Mutating a minibinder against FabZ

Let's begin with a phenylalanine. It sits on a loop of our target, the dehydratase FabZ from Erythrobacter litoralis, in a site that also takes in a short helix and several strands. Across that site we have two helices of a 92-residue minibinder.

Here is the target: MSEQGSYDIQQVLKALPHRYPLLLVDRVKSMDLGERIHAVKGVTMNEEFFQGHFPGAPIMPGVLQVEAMAQAAAILGIETLELAGTGKLVFFMGIENAKFRKPVTPGCLLDLEVEFTQKRSRVYKFRGKASVEGVTTSEAEFTAMIADPPA

And here is the starting binder: GPGSGAAKFARAYKILMKLFNKQQELFIKFNKKFQVIAKKLLDKIFKSEGENKEKAEEELIRHAKTFTKDKKELFLAFLKEWKATVKAIAAQ

A model of the two together, with the target as the first chain:
């Protein structure tokens, strides 16, 4: 690790505007500014998206895995670019090559690993991977820019 | 019809995995639409100067804000469909 270590939930809440039930990052295990982030979501039986579970095949929706990776990418972008307190945000312009490889079920930690792949002007690209116990469950690529928040 | 607990689990799993794959296909299509537009606007920005570059940058910002809004709406619609499917399975 270069500069940033781990973030607890309070630090995540400062970095992201997302709140329950849309916040999908519980903490950051490690972050190398300008390079990569390893964030985590605990997936529990109490998630909103498991409501109404008889006869009970609790599967996390695949789009939420990609959204979790996007939130990890946003943390990496905001912290790398020192945007906290500036009023500027990371806005995604596209998500590419999304793959839902495996379902995720409760009782696990979803690892969210995201890295920069391009930085050009105000446009940034990321590659993300979600995994459980080392097995990839989804992947995606993200393109984002820095701009002022919507009026 | 309903059978043992294992049979109910297997049927629920099959239904939800179909939805999992369906939402993947729809999410990919949604993203391709926005990716094409973003690429065109980026090309304009890199080929332009002065006011023309500034106008293209403003359009890209509007595109990014629209993508963010529409993605959130799609996400919420997908969650609504997911919850409804789980509820329908449970009612069987």
């Amino acid at each position: 690790m270069s500069e940033q270590g781990s973030y607890d939930i309070q630090q995540v809440l400062k970095a992201l505007p997302h709140r329950y039930p849309l916040l999908l990052v519980d903490r950051v295990k490690s972050m190398d500014l300008g390079e990569r982030i390893h964030a985590v979501k605990g997936v529990t039986m109490n998630e909103e998206f498991f409501q109404g579970h008889f006869p009970g095949a609790p599967i996390m929706p695949g789009v939420l895995q990609v959204e979790a990776m996007a939130q990890a990418a946003a943390i990496l972008g905001i912290e790398t670019l020192e945007l906290a307190g500036t009023g500027k945000l990371v806005f995604f312009m596209g998500i590419e090559n999304a793959k839902f490889r495996k379902p995720v079920t409760p009782g696990c930690l979803l690892d969210l690993e995201v890295e920069f792949t391009q930085k050009r002007s105000r446009v940034y690209k990321f590659r993300g991977k979600a995994s459980v116990e080392g097995v990839t469950t989804s992947e995606a690529e993200f393109t984002a820019m820095i701009a002022d928040p919507p009026a | 019809g309903p059978g043992s607990g294992a049979a109910k689990f297997a049927r629920a799993y099959k239904i939800l995995m179909k939805l999992f794959n369906k939402q993947q296909e729809l999410f990919i299509k949604f993203n391709k639409k926005f990716q094409v537009i973003a690429k065109k606007l980026l090309d304009k920005i890199f080929k332009s100067e002065g006011e023309n570059k500034e106008k293209a940058e403003e359009e890209l910002i509007r595109h990014a804000k629209t993508f963010t809004k529409d993605k959130k709406e799609l996400f919420l619609a997908f969650l609504k469909e997911w919850k409804a499917t789980v509820k329908a399975i449970a009612a069987q």

That phenylalanine is the target's Phe100. Nobody has measured binding here; every structure and outcome is a computer prediction. Each trial mutates the best design so far, which I'll call the parent.

Trial 1. On binder helix 2 we have His63 to Trp and Trp82 to Leu. His63 grazes the target's Met93, while Trp82 rests on Ile59 and Pro61 and hydrogen-bonds to the Ile59 backbone. With these mutations, this binder is predicted to grip the target far worse, and the parent stays. No reliable pose emerges. Losing the large indole at 82 is a plausible cause, but we can't separate the two changes.

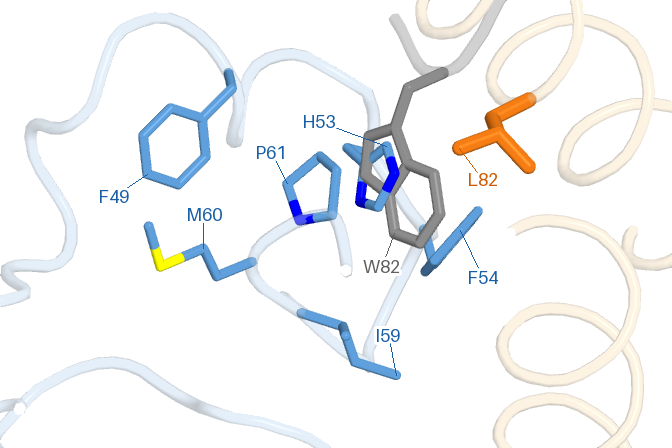
Trp82 to Leu near target Phe49, Ile59 and Pro61, with the old side chain gray, the new one orange and target residues blue. These views use one predicted model apiece and draw its polar contacts as dashes; the text goes by what most predictions agree on, which may be fewer bonds.

Trial 2. Now take Gln24 to Asn on helix 1 and Ile89 to Leu on helix 2. Gln24 touches the target's Phe100 and hydrogen-bonds to its backbone; Ile89 brushes Phe54. With this pair, the prediction says, the binder may well bind far more avidly, and both carry forward. Asn24 still touches Phe100, without the bond, and Leu89 remains peripheral. Binder Ile28 now reaches Phe100, and Trp82 bonds to the target's Phe49 backbone, so perhaps the shorter amide lets the helices settle differently.

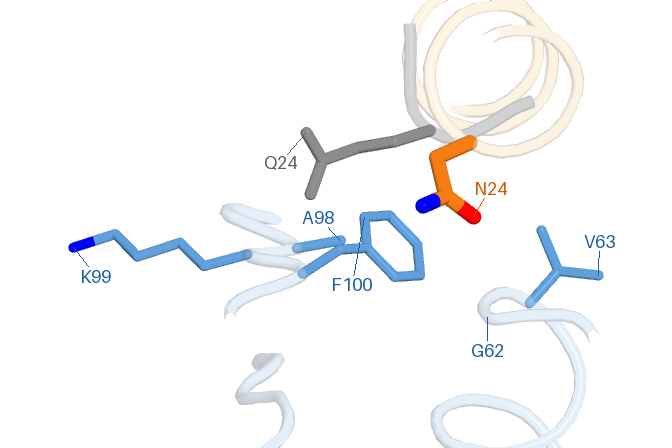
Gln24 to Asn beside target Gly62, Val63 and Phe100.

Trial 3. On helix 1 come Phe9 to Ala and Phe20 to Tyr. Phe9 lies against target Gly56 and Ala57, and Phe20 against Ile59, Pro61, Gly62 and Pro103. Predicted binding by this variant surpasses that of the parent, which it replaces. Ala9 hardly reaches the target. Tyr20 keeps the ring's contacts and adds a hydrogen bond to the target's Lys102 backbone, which may be what helps.

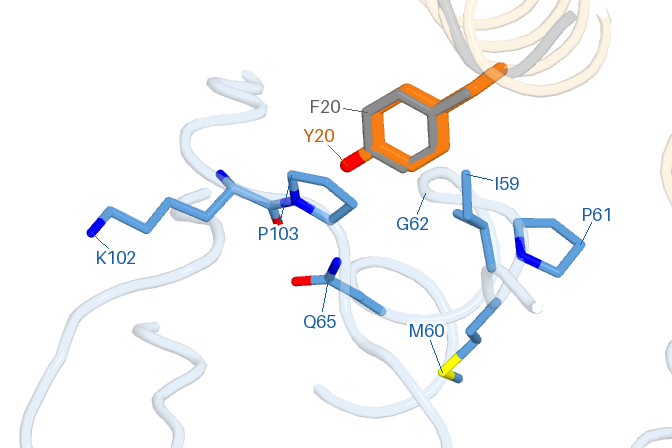
Phe20 to Tyr among target Ile59, Pro61, Lys102 and Pro103.

Trial 4. Here we have Asn24 to Ser, Asn31 to Val and Lys83 to Ile. In this parent, Asn24 hydrogen-bonds to the target's Val63 backbone, Asn31 touches Ile95, and Lys83 forms a salt bridge with Glu48. With all three, the modelled grip is worse, so none is kept. That hydrogen bond and salt bridge disappear, although Val31 still meets Ile95. Either polar loss could contribute.

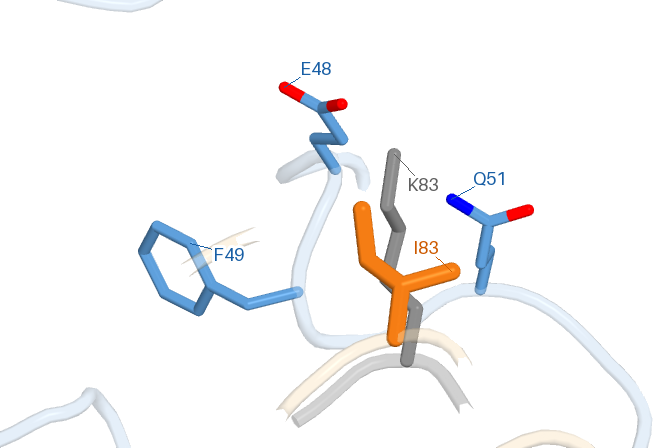
Lys83 to Ile near target Glu48, Phe49 and Gln51.

Trial 5. Consider Asn24 to Ser alone, changing the residue that touches target Phe100 and bonds to Val63. With serine, the binder is expected to bind far less avidly, and we keep the parent. Ser24 retains Phe100 but loses the bond, probably because it is too short. Since trial 4 suffers less, its other mutations together seem to cushion the loss.

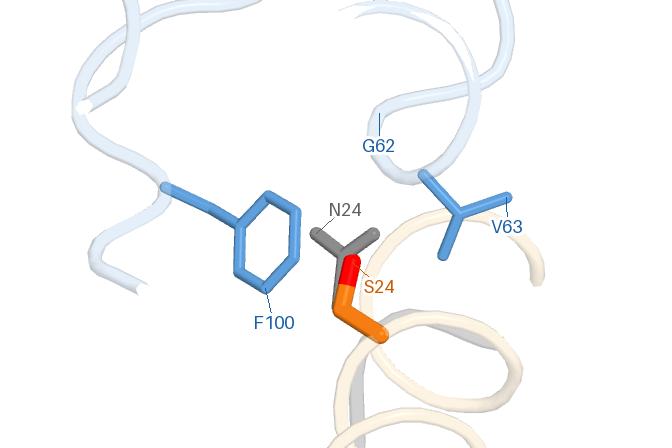
Asn24 to Ser beside target Gly62, Val63 and Phe100.

Trial 6. Next is Thr68 to Glu on helix 2, where threonine only skims the target's Phe92. Computed binding by this variant slightly trails that of the parent, which stays. Glu68 also makes little contact. Elsewhere, binder Asn24 and Gln35 lose their hydrogen bonds to the target backbone, so the small cost may be indirect.

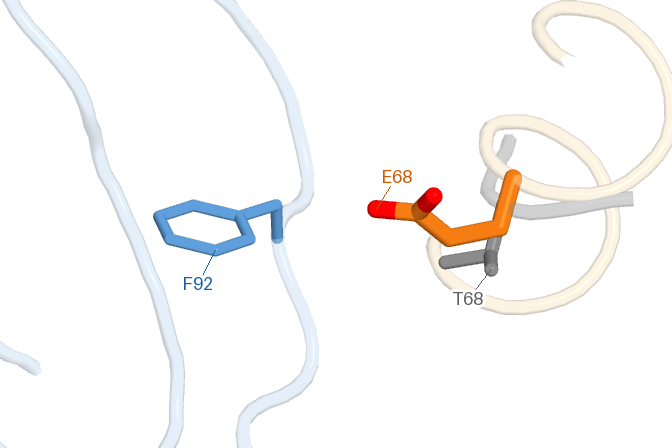
Thr68 to Glu next to target Phe92.

Trial 7. This trial combines Ile61 to Leu, Thr68 to Glu and Lys83 to Ile on helix 2. Ile61 contacts target Met145 and Ala147, Thr68 skims Phe92, and Lys83 pairs with Glu48. With these mutations, the predicted grip is better, and all three carry forward. Leu61 sits against Phe91 and Ala147, Glu68 bonds to the Phe92 backbone, and Ile83 touches Glu48 without a salt bridge. Leucine's shape may suit this hydrophobic strand surface, though the credit belongs to the combination.

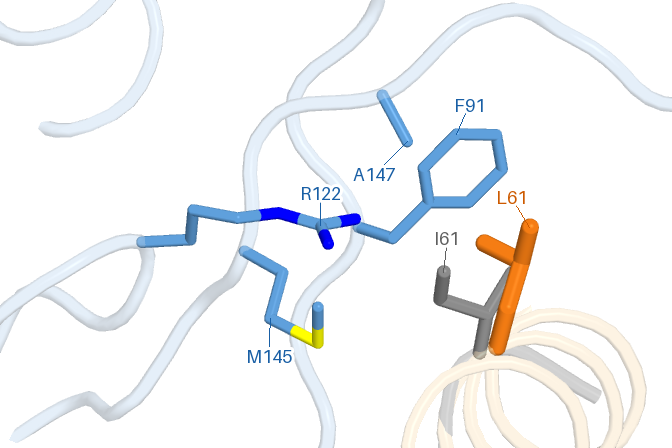
Ile61 to Leu among target Phe91, Met145 and Ala147.

Trial 8. Back on helix 1, we have Gln35 to Asn and Leu42 to Ile. Gln35 bonds to the target's Ile95 backbone and touches Glu96; Leu42 meets Met93 and Val123. With both, the modelled binder may well bind more avidly, and it becomes the parent. Those contacts all survive, Asn35 adds Gly94, and binder Lys53 bonds to target Ser121. The shorter amide possibly fits closer to the strand.

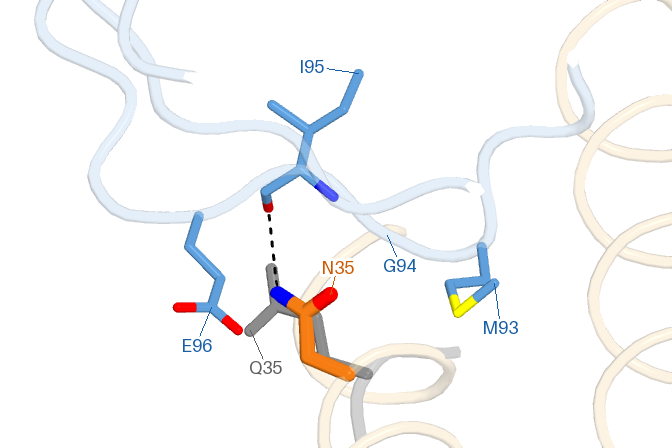
Gln35 to Asn along target Gly94, Ile95 and Glu96.

Trial 9. Now come Tyr13 to Trp and Phe67 to Leu. Tyr13 leans on target Ala57 and Ile59, while Phe67 covers the strand from Phe92 to Ile95. Predicted binding falls far behind that of the parent, so neither is retained. Trp13 adds a contact with Pro103, but Leu67 holds only Met93, and binder Asn24 and Asn31 lose bonds to the target backbone. I suspect the missing ring at 67, though the bulkier tryptophan could also interfere.

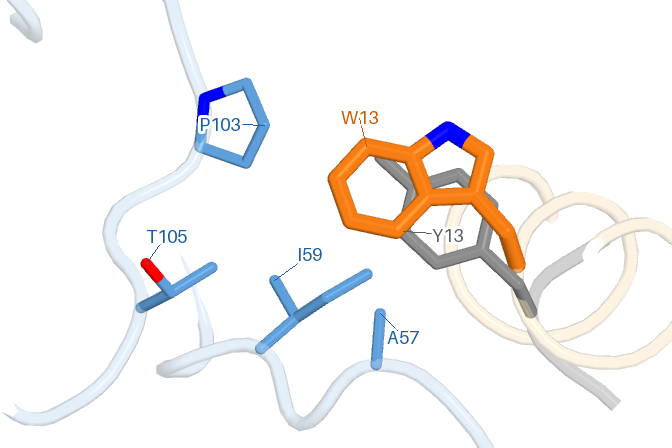
Tyr13 to Trp near target Ala57, Ile59 and Pro103.

Trial 10. Take Asn24 to Ser with Asn35 to Asp. These asparagines bond to the target backbone at Val63 and Ile95, respectively. With this pair, the binder is computed to grip far worse, and the parent stands. Both bonds vanish, and Asp35 puts a negative charge near the target's Glu96. Repulsion is plausible, but Ser24 is very costly on its own, so aspartate's share is unclear.

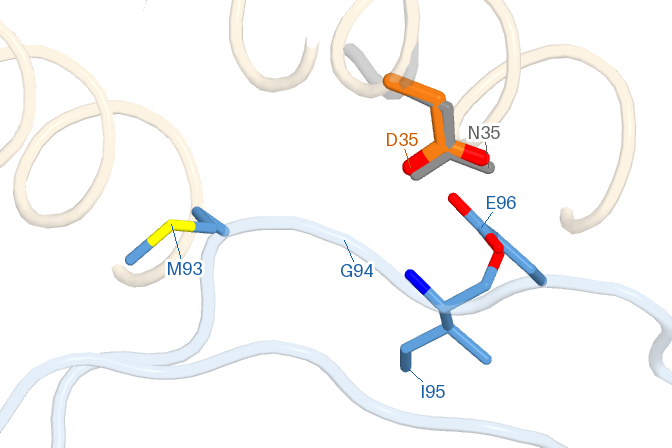
Asn35 to Asp beside target Ile95 and Glu96.

Trial 11. The mutation here is Phe75 to Leu on helix 2, whose ring touches Val63 and Glu67 of the target's helix. With leucine, the binder is expected to bind more avidly, and we carry it forward. Leu75 keeps both contacts and adds target Leu22, while binder Leu76 reaches Pro21. A smaller hydrophobic side chain apparently nestles better here.

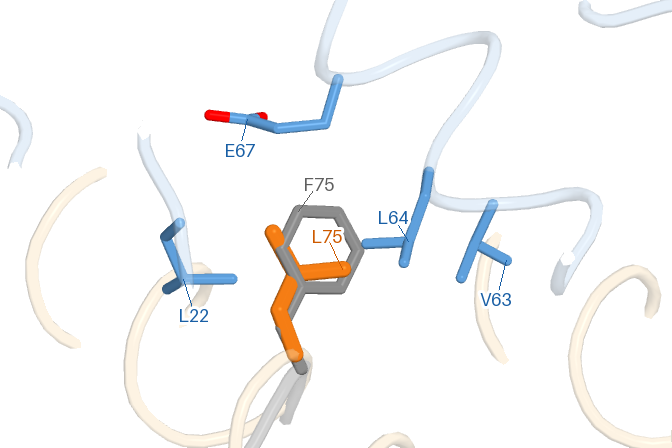
Phe75 to Leu among target Leu22, Val63 and Glu67.

Trial 12. We turn to Phe46 to Asp and Phe78 to Leu. Phe46 lies against the target's Arg120, and Phe78 against Val63. Modelled binding by this variant resembles that of the parent, which we keep. Asp46 scarcely meets Arg120 despite its opposite charge, and Leu78 preserves the Val63 contact. A new salt bridge from binder Lys39 to target Glu96 may offset some lost packing.

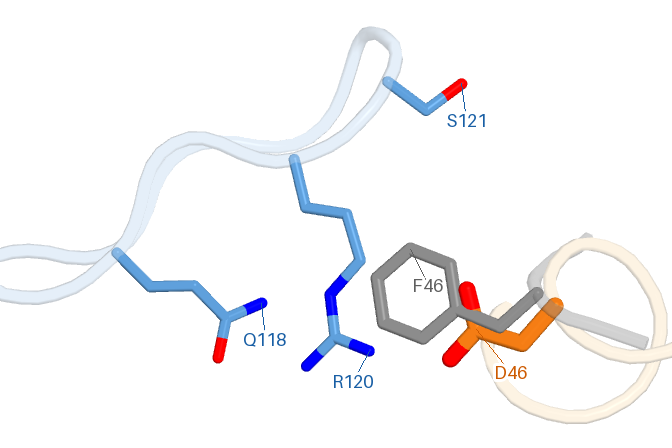
Phe46 to Asp near target Gln118, Arg120 and Ser121.

Trial 13. Here are Asn35 to Leu and His63 to Ile. Asn35 bonds to the target's Ile95 backbone, and His63 just brushes Met93. With these mutations, the predicted grip is worse, and both are dropped. Leu35 lies along Gly94 to Glu96, while Ile63 finds no consistent partner. The likelier problem is that leucine's side chain cannot hydrogen-bond to the strand.

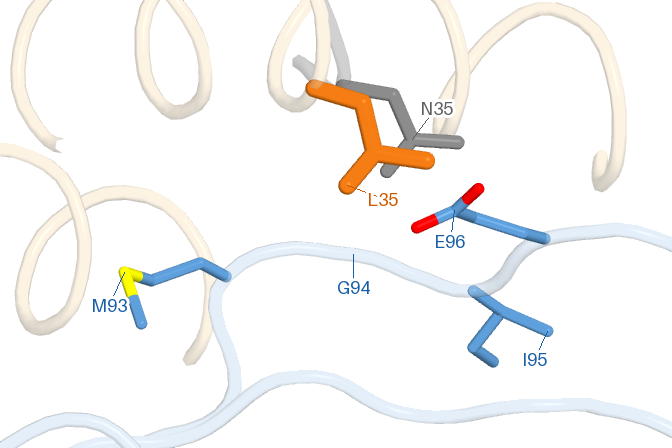
Asn35 to Leu along target Gly94, Ile95 and Glu96.

Trial 14. Consider Ile28 to Phe and Val86 to Leu. Ile28 touches the target's Phe100, and Val86 touches Gln51 and Phe54. With both, the binder is predicted to bind much as before, so the parent stays. Phe28 has no stable contact, while Leu86 meets Phe49, Phe50 and Gln51. Gains and losses may simply cancel.

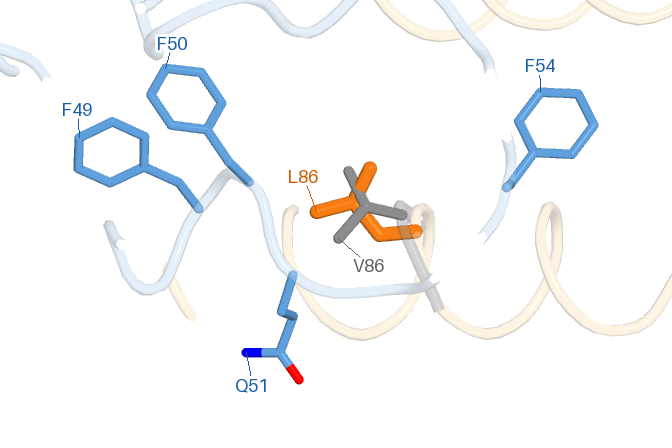
Val86 to Leu among target Phe49, Phe50, Gln51 and Phe54.

The best design overall, then, comes from trial 11. It has a confidently modelled interface and is predicted to bind far better than the start.

Here is its sequence: GPGSGAAKAARAYKILMKLYNKQNELFIKFNKKFNVIAKKLIDKIFKSEGENKEKAEEELLRHAKTFEKDKKELLLAFLKEWIATVKALAAQ

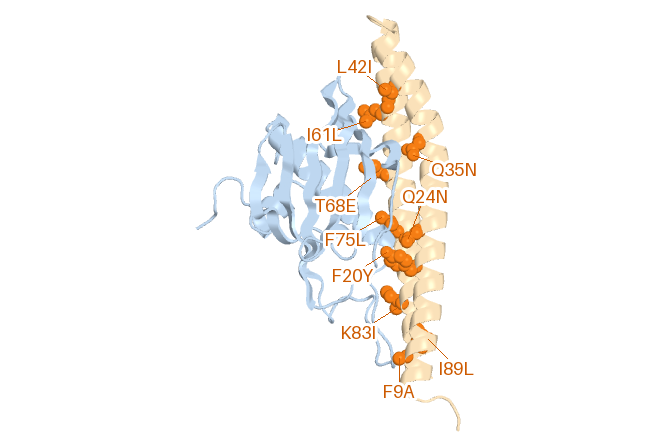
The final complex, with the target pale blue, the binder pale orange and side chains that differ from the start as orange spheres.

So what does this target want from a binder? On helix 1, the predictions favor short amides that reach the target's backbone: Asn24 at Val63, beside Phe100, and Asn31 and Asn35 at Ile95. The evidence is firmest at 24, where a mutation is tested alone.

They also favor aromatic rings at binder Tyr20 and Trp82, against the target's loops around Ile59 and Pro61, and at Phe67, across the strand from Phe92 to Ile95, although these readings rest on paired mutations. Leucine is preferred to phenylalanine at binder position 75, and Leu61, Glu68 and Ile83 are favored as a group. Binder positions 28, 46, 78 and 86 appear more forgiving.

As for what to avoid, the predictions argue most clearly against serine at 24. More tentatively, they argue against aspartate or leucine at 35, beside the target's Glu96, and against shrinking the rings at 67 or 82 to leucine.